# Designing an antibody Fv against a DUF1801 domain-containing protein

Target, a bacterial DUF1801 domain-containing protein: MDAFMMGLTEKEEAIISRLANSALDLSRDIREDVKWNALCYFKGDCAFVGIMPYKKYISVIFDRGVELDDTDNVLEGKGHTMRHIKIRCLEDLKEKNIGSYIAQSYELKEID

Starting Fv, numbered sequentially along each chain: VH: QVQLVQSGAEVKKPGSSVKVSCKTSGGTFSRYDTNWVRQAPGQGPEWMGRVLAGMGFTNYAQKFQGRITITADKSTSTAYMELSSLTSEDTAIYYCARGGDGSFVLAFDYWGQGTLVTVSS VL: QSVLTQPPSASGTPGQRVTISCSGSSSNIGDNDVNWYQHLPGTAPKLLMSSDDKRASGVPARFSGSKSGTSASLAISGLRSEDEADYYCASWDSSSDDLVFGGGTKLTVL

Modelled complex:
Amino acid sequence: MDAFMMGLTEKEEAIISRLANSALDLSRDIREDVKWNALCYFKGDCAFVGIMPYKKYISVIFDRGVELDDTDNVLEGKGHTMRHIKIRCLEDLKEKNIGSYIAQSYELKEID
Amino acid sequence: QVQLVQSGAEVKKPGSSVKVSCKTSGGTFSRYDTNWVRQAPGQGPEWMGRVLAGMGFTNYAQKFQGRITITADKSTSTAYMELSSLTSEDTAIYYCARGGDGSFVLAFDYWGQGTLVTVSS
Amino acid sequence: QSVLTQPPSASGTPGQRVTISCSGSSSNIGDNDVNWYQHLPGTAPKLLMSSDDKRASGVPARFSGSKSGTSASLAISGLRSEDEADYYCASWDSSSDDLVFGGGTKLTVL
Repeated sequence: MDAFMMGLTEKEEAIISRLANSALDLSRDIREDVKWNALCYFKGDCAFVGIMPYKKYISVIFDRGVELDDTDNVLEGKGHTMRHIKIRCLEDLKEKNIGSYIAQSYELKEID
Repeated sequence: QVQLVQSGAEVKKPGSSVKVSCKTSGGTFSRYDTNWVRQAPGQGPEWMGRVLAGMGFTNYAQKFQGRITITADKSTSTAYMELSSLTSEDTAIYYCARGGDGSFVLAFDYWGQGTLVTVSS
Repeated sequence: QSVLTQPPSASGTPGQRVTISCSGSSSNIGDNDVNWYQHLPGTAPKLLMSSDDKRASGVPARFSGSKSGTSASLAISGLRSEDEADYYCASWDSSSDDLVFGGGTKLTVL
């Protein structure tokens, strides 16, 4: 976790902190872990969102992205089920309604 | 020392599938994505896609959509790439590769030895 | 055709300086880091440069990289016979979500 955060610019840290809060606020039982150079949030053993920084944007990744309701037309990607949303600035978080997609992805995952 | 070891060479017929393995040793498999790159004779390398092992998230290059499946088995520290509907144009050396620690840049400093896949009738 | 454009060949004599160009677009080289690979026949590619101008571990200082706009360049000074290899540039492309490579440059040391 600390090594992941130390590698970020101030702009990236601000965006990622907001995304992290959007994920963590969904439940008290959410687990955070750094895997594959990405920050990941888990419902039980299932990751429901991954956060991967690129040079000019942050990719918010949904493994079952095709099942999300994309009313804002912001999902991108060519994978079988995986989709992502690109966040380039803080304003994108609201403009692309990222919290809705994170919440939908969380609800797709089943816990016993 | 980090090492990526791939499965051996294969000879395949057109229309069949191939599955290549890539085992990581000497380092933490689950901390890194595994990428697949191929190079056909006389051509430049082509990135085929990647898997983020712990999450199971994948990215596939547009060229291979619908024919490629990349998976990971954390218990054996092994990634797999399966390519279906093979043609002679798929004859190439297939490499697995990964980036360095803490990097989000797709710069591959560790590579497997390569797996030659030959597609012929 | 490769997304990034490189000259198919380059040559020089020992001791000379040679440069290899790599041309792309705003969605790849313009927005993203350029990496360079050295490829010796019979071996896996070797990371030579990352982040446009950062040498990978163990790479001699006579290798250098640069980027301007949508183009990048690899320079090799003090050319040696062991530098004879294929050289590839690579960059993420944020519009296609692909890692893209150049077609390669075969460097001959005369």

All structures and outcomes here are computed, with each change judged by how a model rates the predicted interface.

## The heavy loops and CDR-L1

Q: What happens with S to R at VH position 103, in CDR-H3, and D to A at VL position 33, in CDR-L1?

A: Predicted affinity decreases sharply, so the starting design remains the baseline. VH S103 only grazes target N37, while VL D33 forms a salt bridge with target K55. Alanine cannot pair with that charge, a plausible cost, but the model cannot place the variant reliably and either change could be responsible.

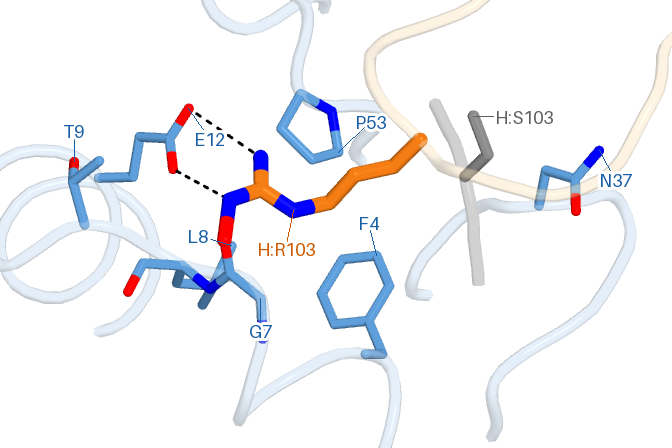
S to R at VH 103 near target G7, E12 and N37, with the old side chain gray, the new one orange and target residues blue. In every panel, a dashed line is a polar contact in that particular model; the text counts only contacts that most of the models share.

Q: What about S to W at VH position 30, in CDR-H1, with F to S at VH position 104?

A: This variant scores far below the baseline. The backbone of VH S30 hydrogen-bonds to target W36, and VH F104 brushes target N37 and P53. No dependable pose emerges, so crowding by tryptophan and loss of support from the phenyl ring are only guesses.

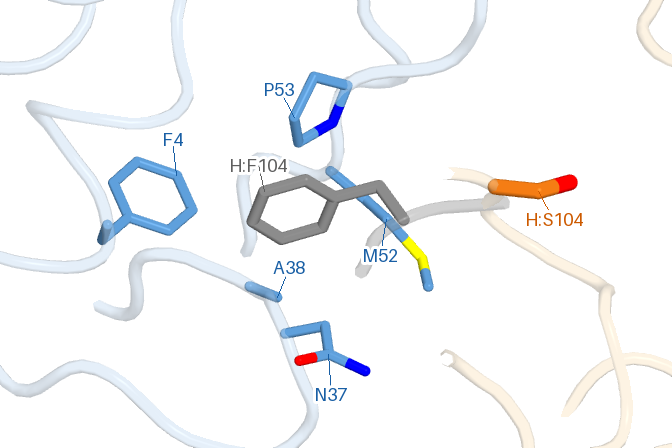
F to S at VH 104, overlaid on the earlier pose, near target F4, N37 and P53.

Q: Suppose we make R to K at VH position 31 and N to Q at VL position 32?

A: Predicted affinity increases, and this becomes the baseline. VL N32 hardly reaches target K55, whereas the longer glutamine rests against it and hydrogen-bonds to its backbone. Nearby, VL D31 trades contact with target K56 for a salt bridge to target R88. VH K31 only skims target W36 and N37, where arginine made backbone hydrogen bonds. The gain therefore seems to come from the VL side, though neither change is tested alone.

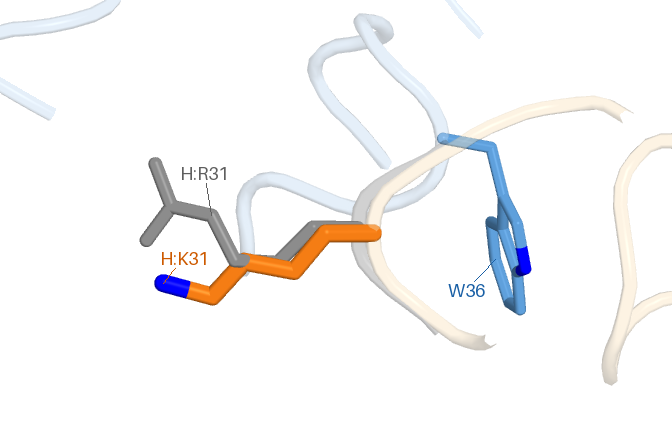
R to K at VH 31 beside target W36.

Q: How does the design respond to S to K at VH position 30 and R to A at VH position 50, in CDR-H2?

A: By the model, it is much less likely to bind, and its pose is uncertain. VH S30 now sits lightly against target K35, so a lysine might meet repulsion. Alanine also cannot make the hydrogen bond from VH R50 to target Y54. The baseline stands.

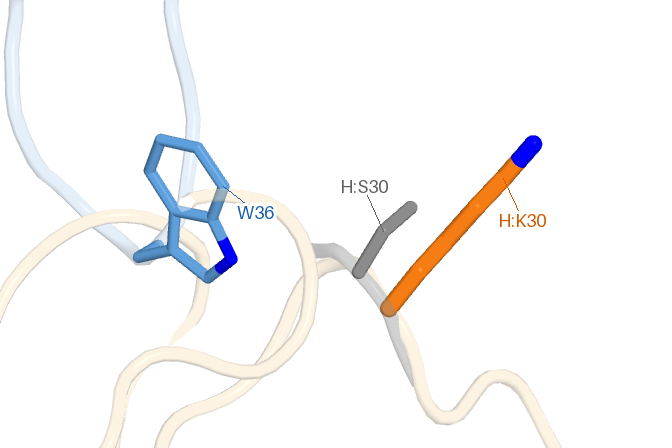
S to K at VH 30, overlaid on the earlier pose, beside target W36.

## The light loops and CDR-H3

Q: Next comes D to T at VL position 31 with S to T at VL position 94, in CDR-L3. What follows?

A: The pair scores far below the baseline and yields no trustworthy pose. Threonine lacks the charge with which VL D31 pairs with target R88. VL S94 lies against target Y57 and hydrogen-bonds through its backbone to target K86, an arrangement that a branched side chain might disturb.

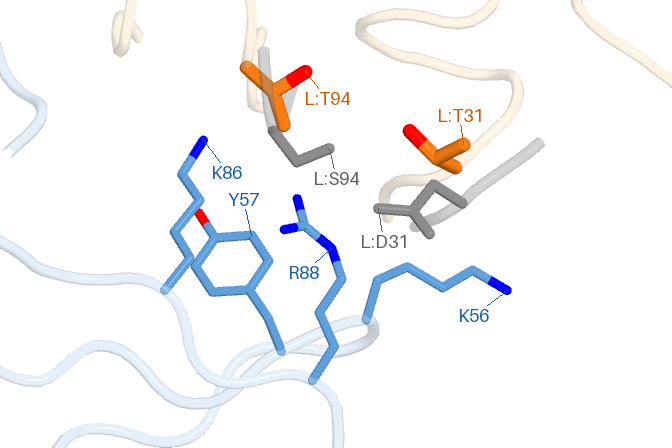
S to T at VL 94 and D to T at VL 31, with target K56, Y57, K86 and R88.

Q: What do S to K at VH position 103 and V to K at VH position 105 do?

A: The design is more likely to bind, by the model, and takes over as the baseline. Previously VH S103 just grazed target N37, and VH V105 had no lasting contact. VH K103 forms a salt bridge with target E12, hydrogen-bonds to the G7 backbone, and leans on L8, P53 and Y54. VH K105 lies along target N37, M52 and Y54 and hydrogen-bonds to the P53 backbone.

Lysine seems to suit this surface because its carbon chain covers nonpolar groups while its tip reaches oxygen atoms. Backbone hydrogen bonds also appear from VH S30 to target W36 and from VH G100 to target N37.

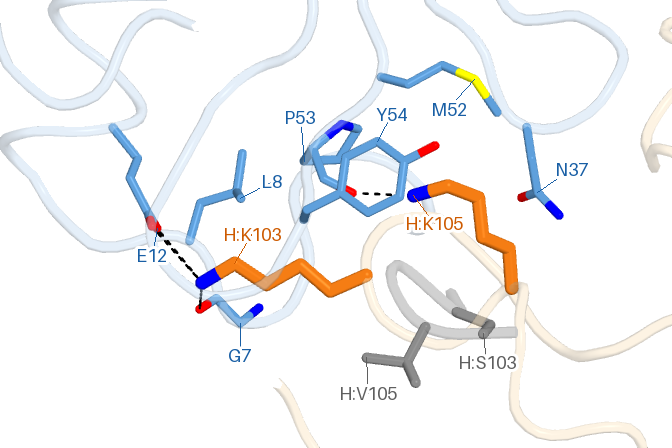
S to K at VH 103 and V to K at VH 105, with the old binder overlaid on the new pose, near target G7, E12, M52 and P53.

Q: And F to Y at VH position 57, in CDR-H2, with D to G at VH position 101?

A: The variant scores about level with the baseline, which is kept. The VH tyrosine retains the ring's contacts with target I61 and M82 and exchanges D63 for M52. VH G101 loosens aspartate's contact with target A3, and VH G100 loses its bond to target N37. Either both changes are tolerated or their effects cancel.

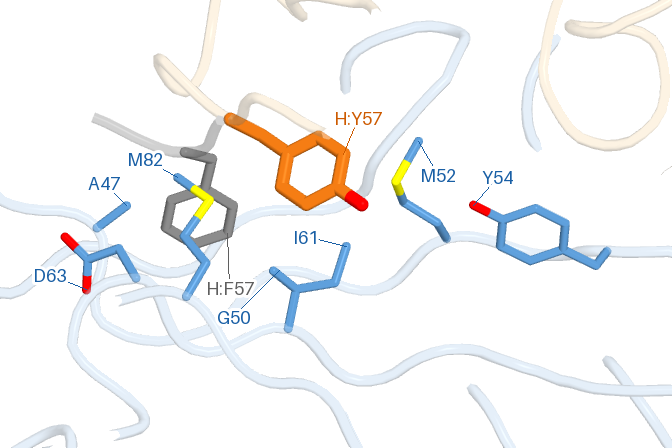
F to Y at VH 57 among target M52, I61, D63 and M82.

Q: Where do F to I at VH position 104 and D to T at VL position 97, in CDR-L3, lead?

A: Predicted affinity decreases steeply. VH F104 has only a glancing contact with target M6, but VL D97 hydrogen-bonds to target H84 and forms a salt bridge with K86. Losing that charge is the readier explanation, although the variant's placement is too uncertain to confirm it.

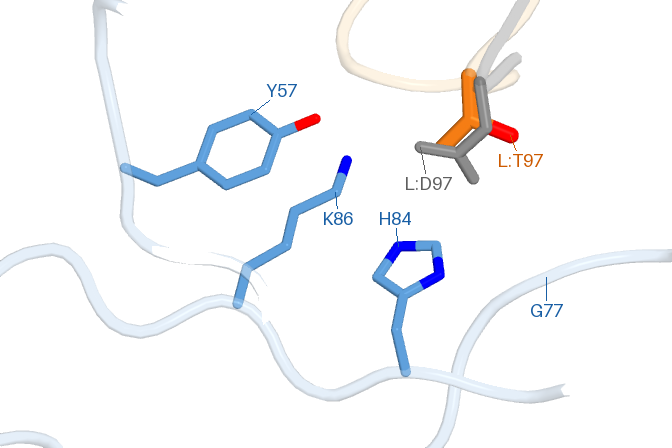
D to T at VL 97 near target H84 and K86.

Q: What if we make K to P at VH position 103 and Q to N at VL position 32?

A: The result scores far below the baseline, with no reliable pose. Proline cannot reach target E12 or the G7 backbone as lysine does, and it constrains the loop. Asparagine probably falls short of the target K55 backbone, as it did at the start.

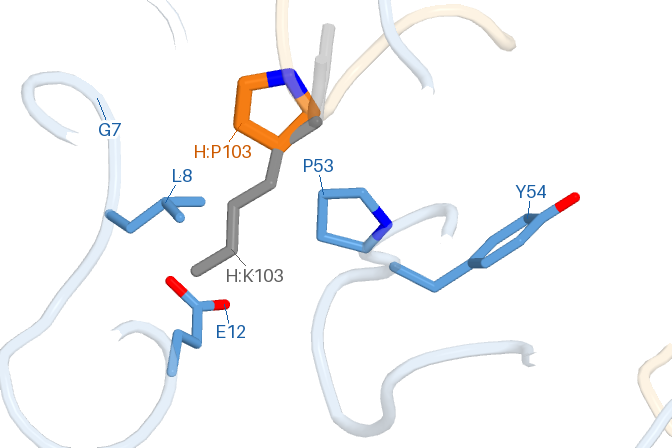
K to P at VH 103 near target G7, L8, E12 and P53.

Q: How do D to S at VL position 33 and D to G at VL position 97 fare?

A: The model finds this variant much less likely to bind and cannot settle on a pose. The changes remove the charges that pair with target K55 and K86. Both positions have now featured in repeated large losses, suggesting that these aspartates help anchor VL.

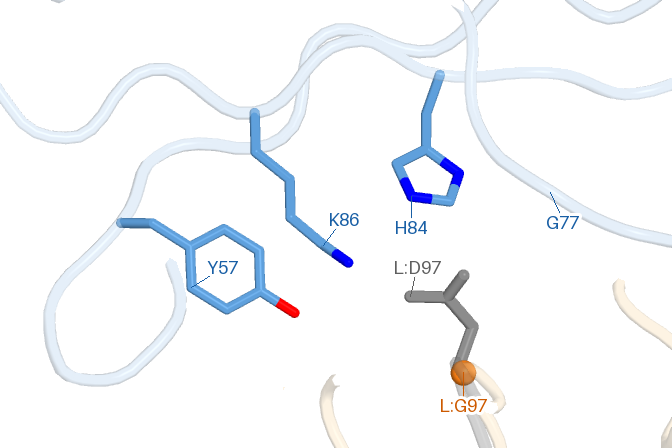
D to G at VL 97, overlaid on the earlier pose, near target H84 and K86.

## Around target W36 and N37

Q: What comes of D to L at VH position 33, in CDR-H1, and L to G at VH position 52, in CDR-H2?

A: Predicted affinity increases, and both changes enter the baseline. VH D33 hydrogen-bonded to target N37. Leucine nestles against target W36 and N37, with a backbone hydrogen bond to N37. Meanwhile VH G52 gives up most of the old leucine's contact with W36. In effect, nonpolar cover for the tryptophan moves between loops, and a charge leaves its vicinity. This may outweigh the lost backbone bond from VH G102 to target N37.

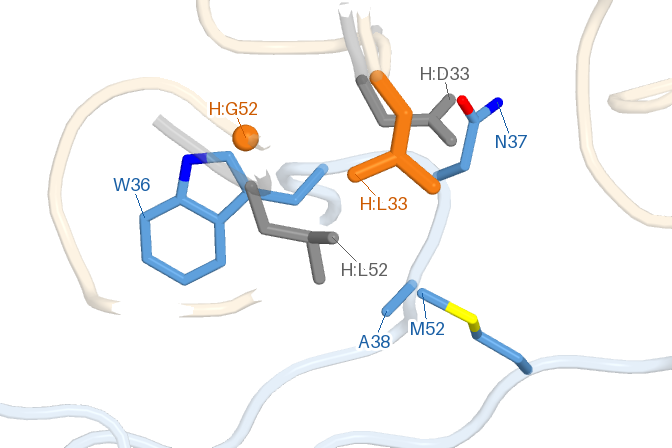
D to L at VH 33 and L to G at VH 52, beside target W36 and N37.

Q: Now take L to Q at VH position 33 and D to E at VL position 31. What is the result?

A: Predicted affinity is essentially unchanged, so the baseline stays. The VH glutamine preserves leucine's contacts and adds a hydrogen bond to the target W36 backbone. The VL glutamate keeps the salt bridge to target R88 and also touches K56. Apparently VH 33 can be polar, and VL 31 accepts either acid.

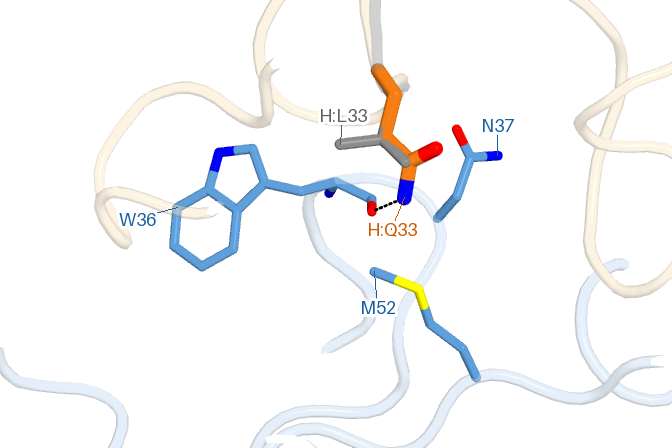
L to Q at VH 33 beside target W36, N37 and M52.

Q: What about L to D at VH position 33 with D to N at VL position 53, in CDR-L2?

A: This scores far below the baseline. VL 53 has no stable target contact in either form. VH D33 scarcely meets target W36, and backbone hydrogen bonds vanish from VH S30 and A53 to W36 and from VH G100 to target N37. With VH 52 now glycine, aspartate probably leaves the tryptophan poorly covered.

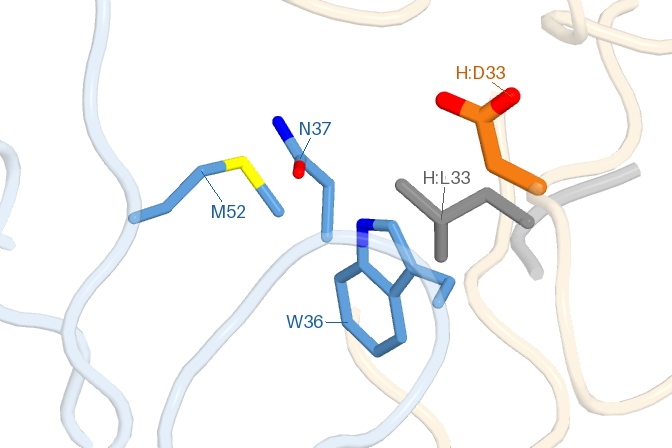
L to D at VH 33 with target W36, N37 and M52.

Q: And if L to D at VH position 33 is paired with K to N at VH position 31?

A: Predicted affinity decreases, though less steeply than in the previous trial. VH N31 makes the same backbone bonds to target W36 and N37 that lysine makes in the baseline. VH D33 keeps the backbone bond to N37 but loses leucine's packing. That again points to position 33, though the contacts do not fully explain the different sizes of the losses.

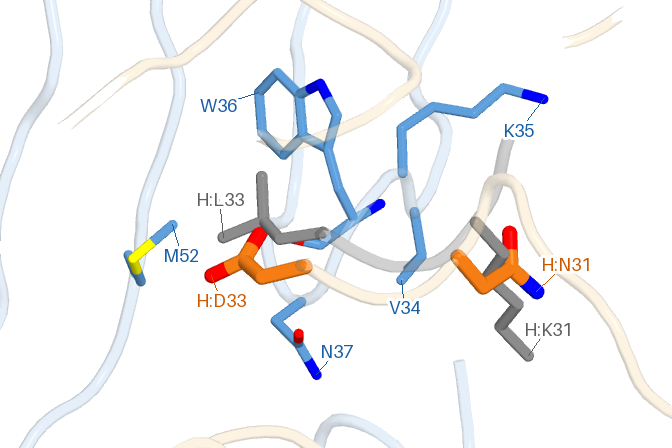
K to N at VH 31 and L to D at VH 33, near target K35, W36 and N37.

Q: What happens with D to G at VH position 101 and D to G at VL position 31?

A: By the model, the design is much less likely to bind. VH G101 leaves target A3 and just brushes V34, while VL G31 loses the salt bridge to target R88. The pose shifts, breaking backbone bonds from VH L33 and G100 to target N37. Because VH G101 appeared earlier without a net loss, the VL change is the stronger suspect.

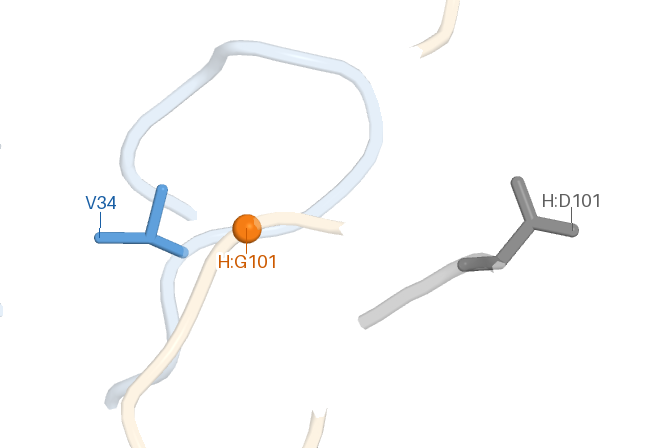
D to G at VH 101, with the old binder overlaid on the new pose, near target V34.

## The whole interface

The best design scores far above the start, with a confidently predicted interface. It carries VH K31, L33, G52, K103 and K105, together with VL Q32.

Its sequence: VH: QVQLVQSGAEVKKPGSSVKVSCKTSGGTFSKYLTNWVRQAPGQGPEWMGRVGAGMGFTNYAQKFQGRITITADKSTSTAYMELSSLTSEDTAIYYCARGGDGKFKLAFDYWGQGTLVTVSS VL: QSVLTQPPSASGTPGQRVTISCSGSSSNIGDQDVNWYQHLPGTAPKLLMSSDDKRASGVPARFSGSKSGTSASLAISGLRSEDEADYYCASWDSSSDDLVFGGGTKLTVL

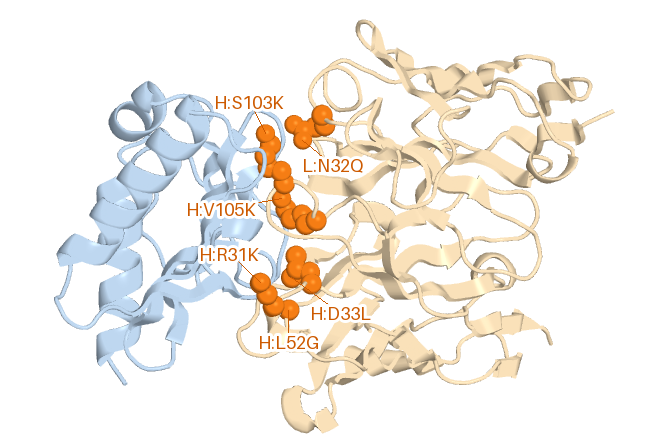
The final complex, with the target pale blue, the binder pale orange and side chains that differ from the start as orange spheres.

Q: What does this target want from a binder?

A: The predictions favor backbone hydrogen bonds from CDR-H1 to target W36 and N37, supported by an uncharged leucine or glutamine at VH 33 alongside glycine at VH 52. They favor an aromatic ring at VH 57 against target I61 and M82, and lysines at VH 103 and 105 reaching target E12 and the P53 backbone. VH R50 and VL W92 meet target Y54 in the best design.

In VL, they favor acids at 31, 33 and 97, facing target R88, K55 and K86, and glutamine at 32. They disfavor removing those acids, restoring aspartate at VH 33, or placing proline at VH 103. Variants that enlarge VH S30 or replace VH R50, VH F104 or VL S94 also fare poorly. Since every trial pairs changes, each single-position preference remains an inference.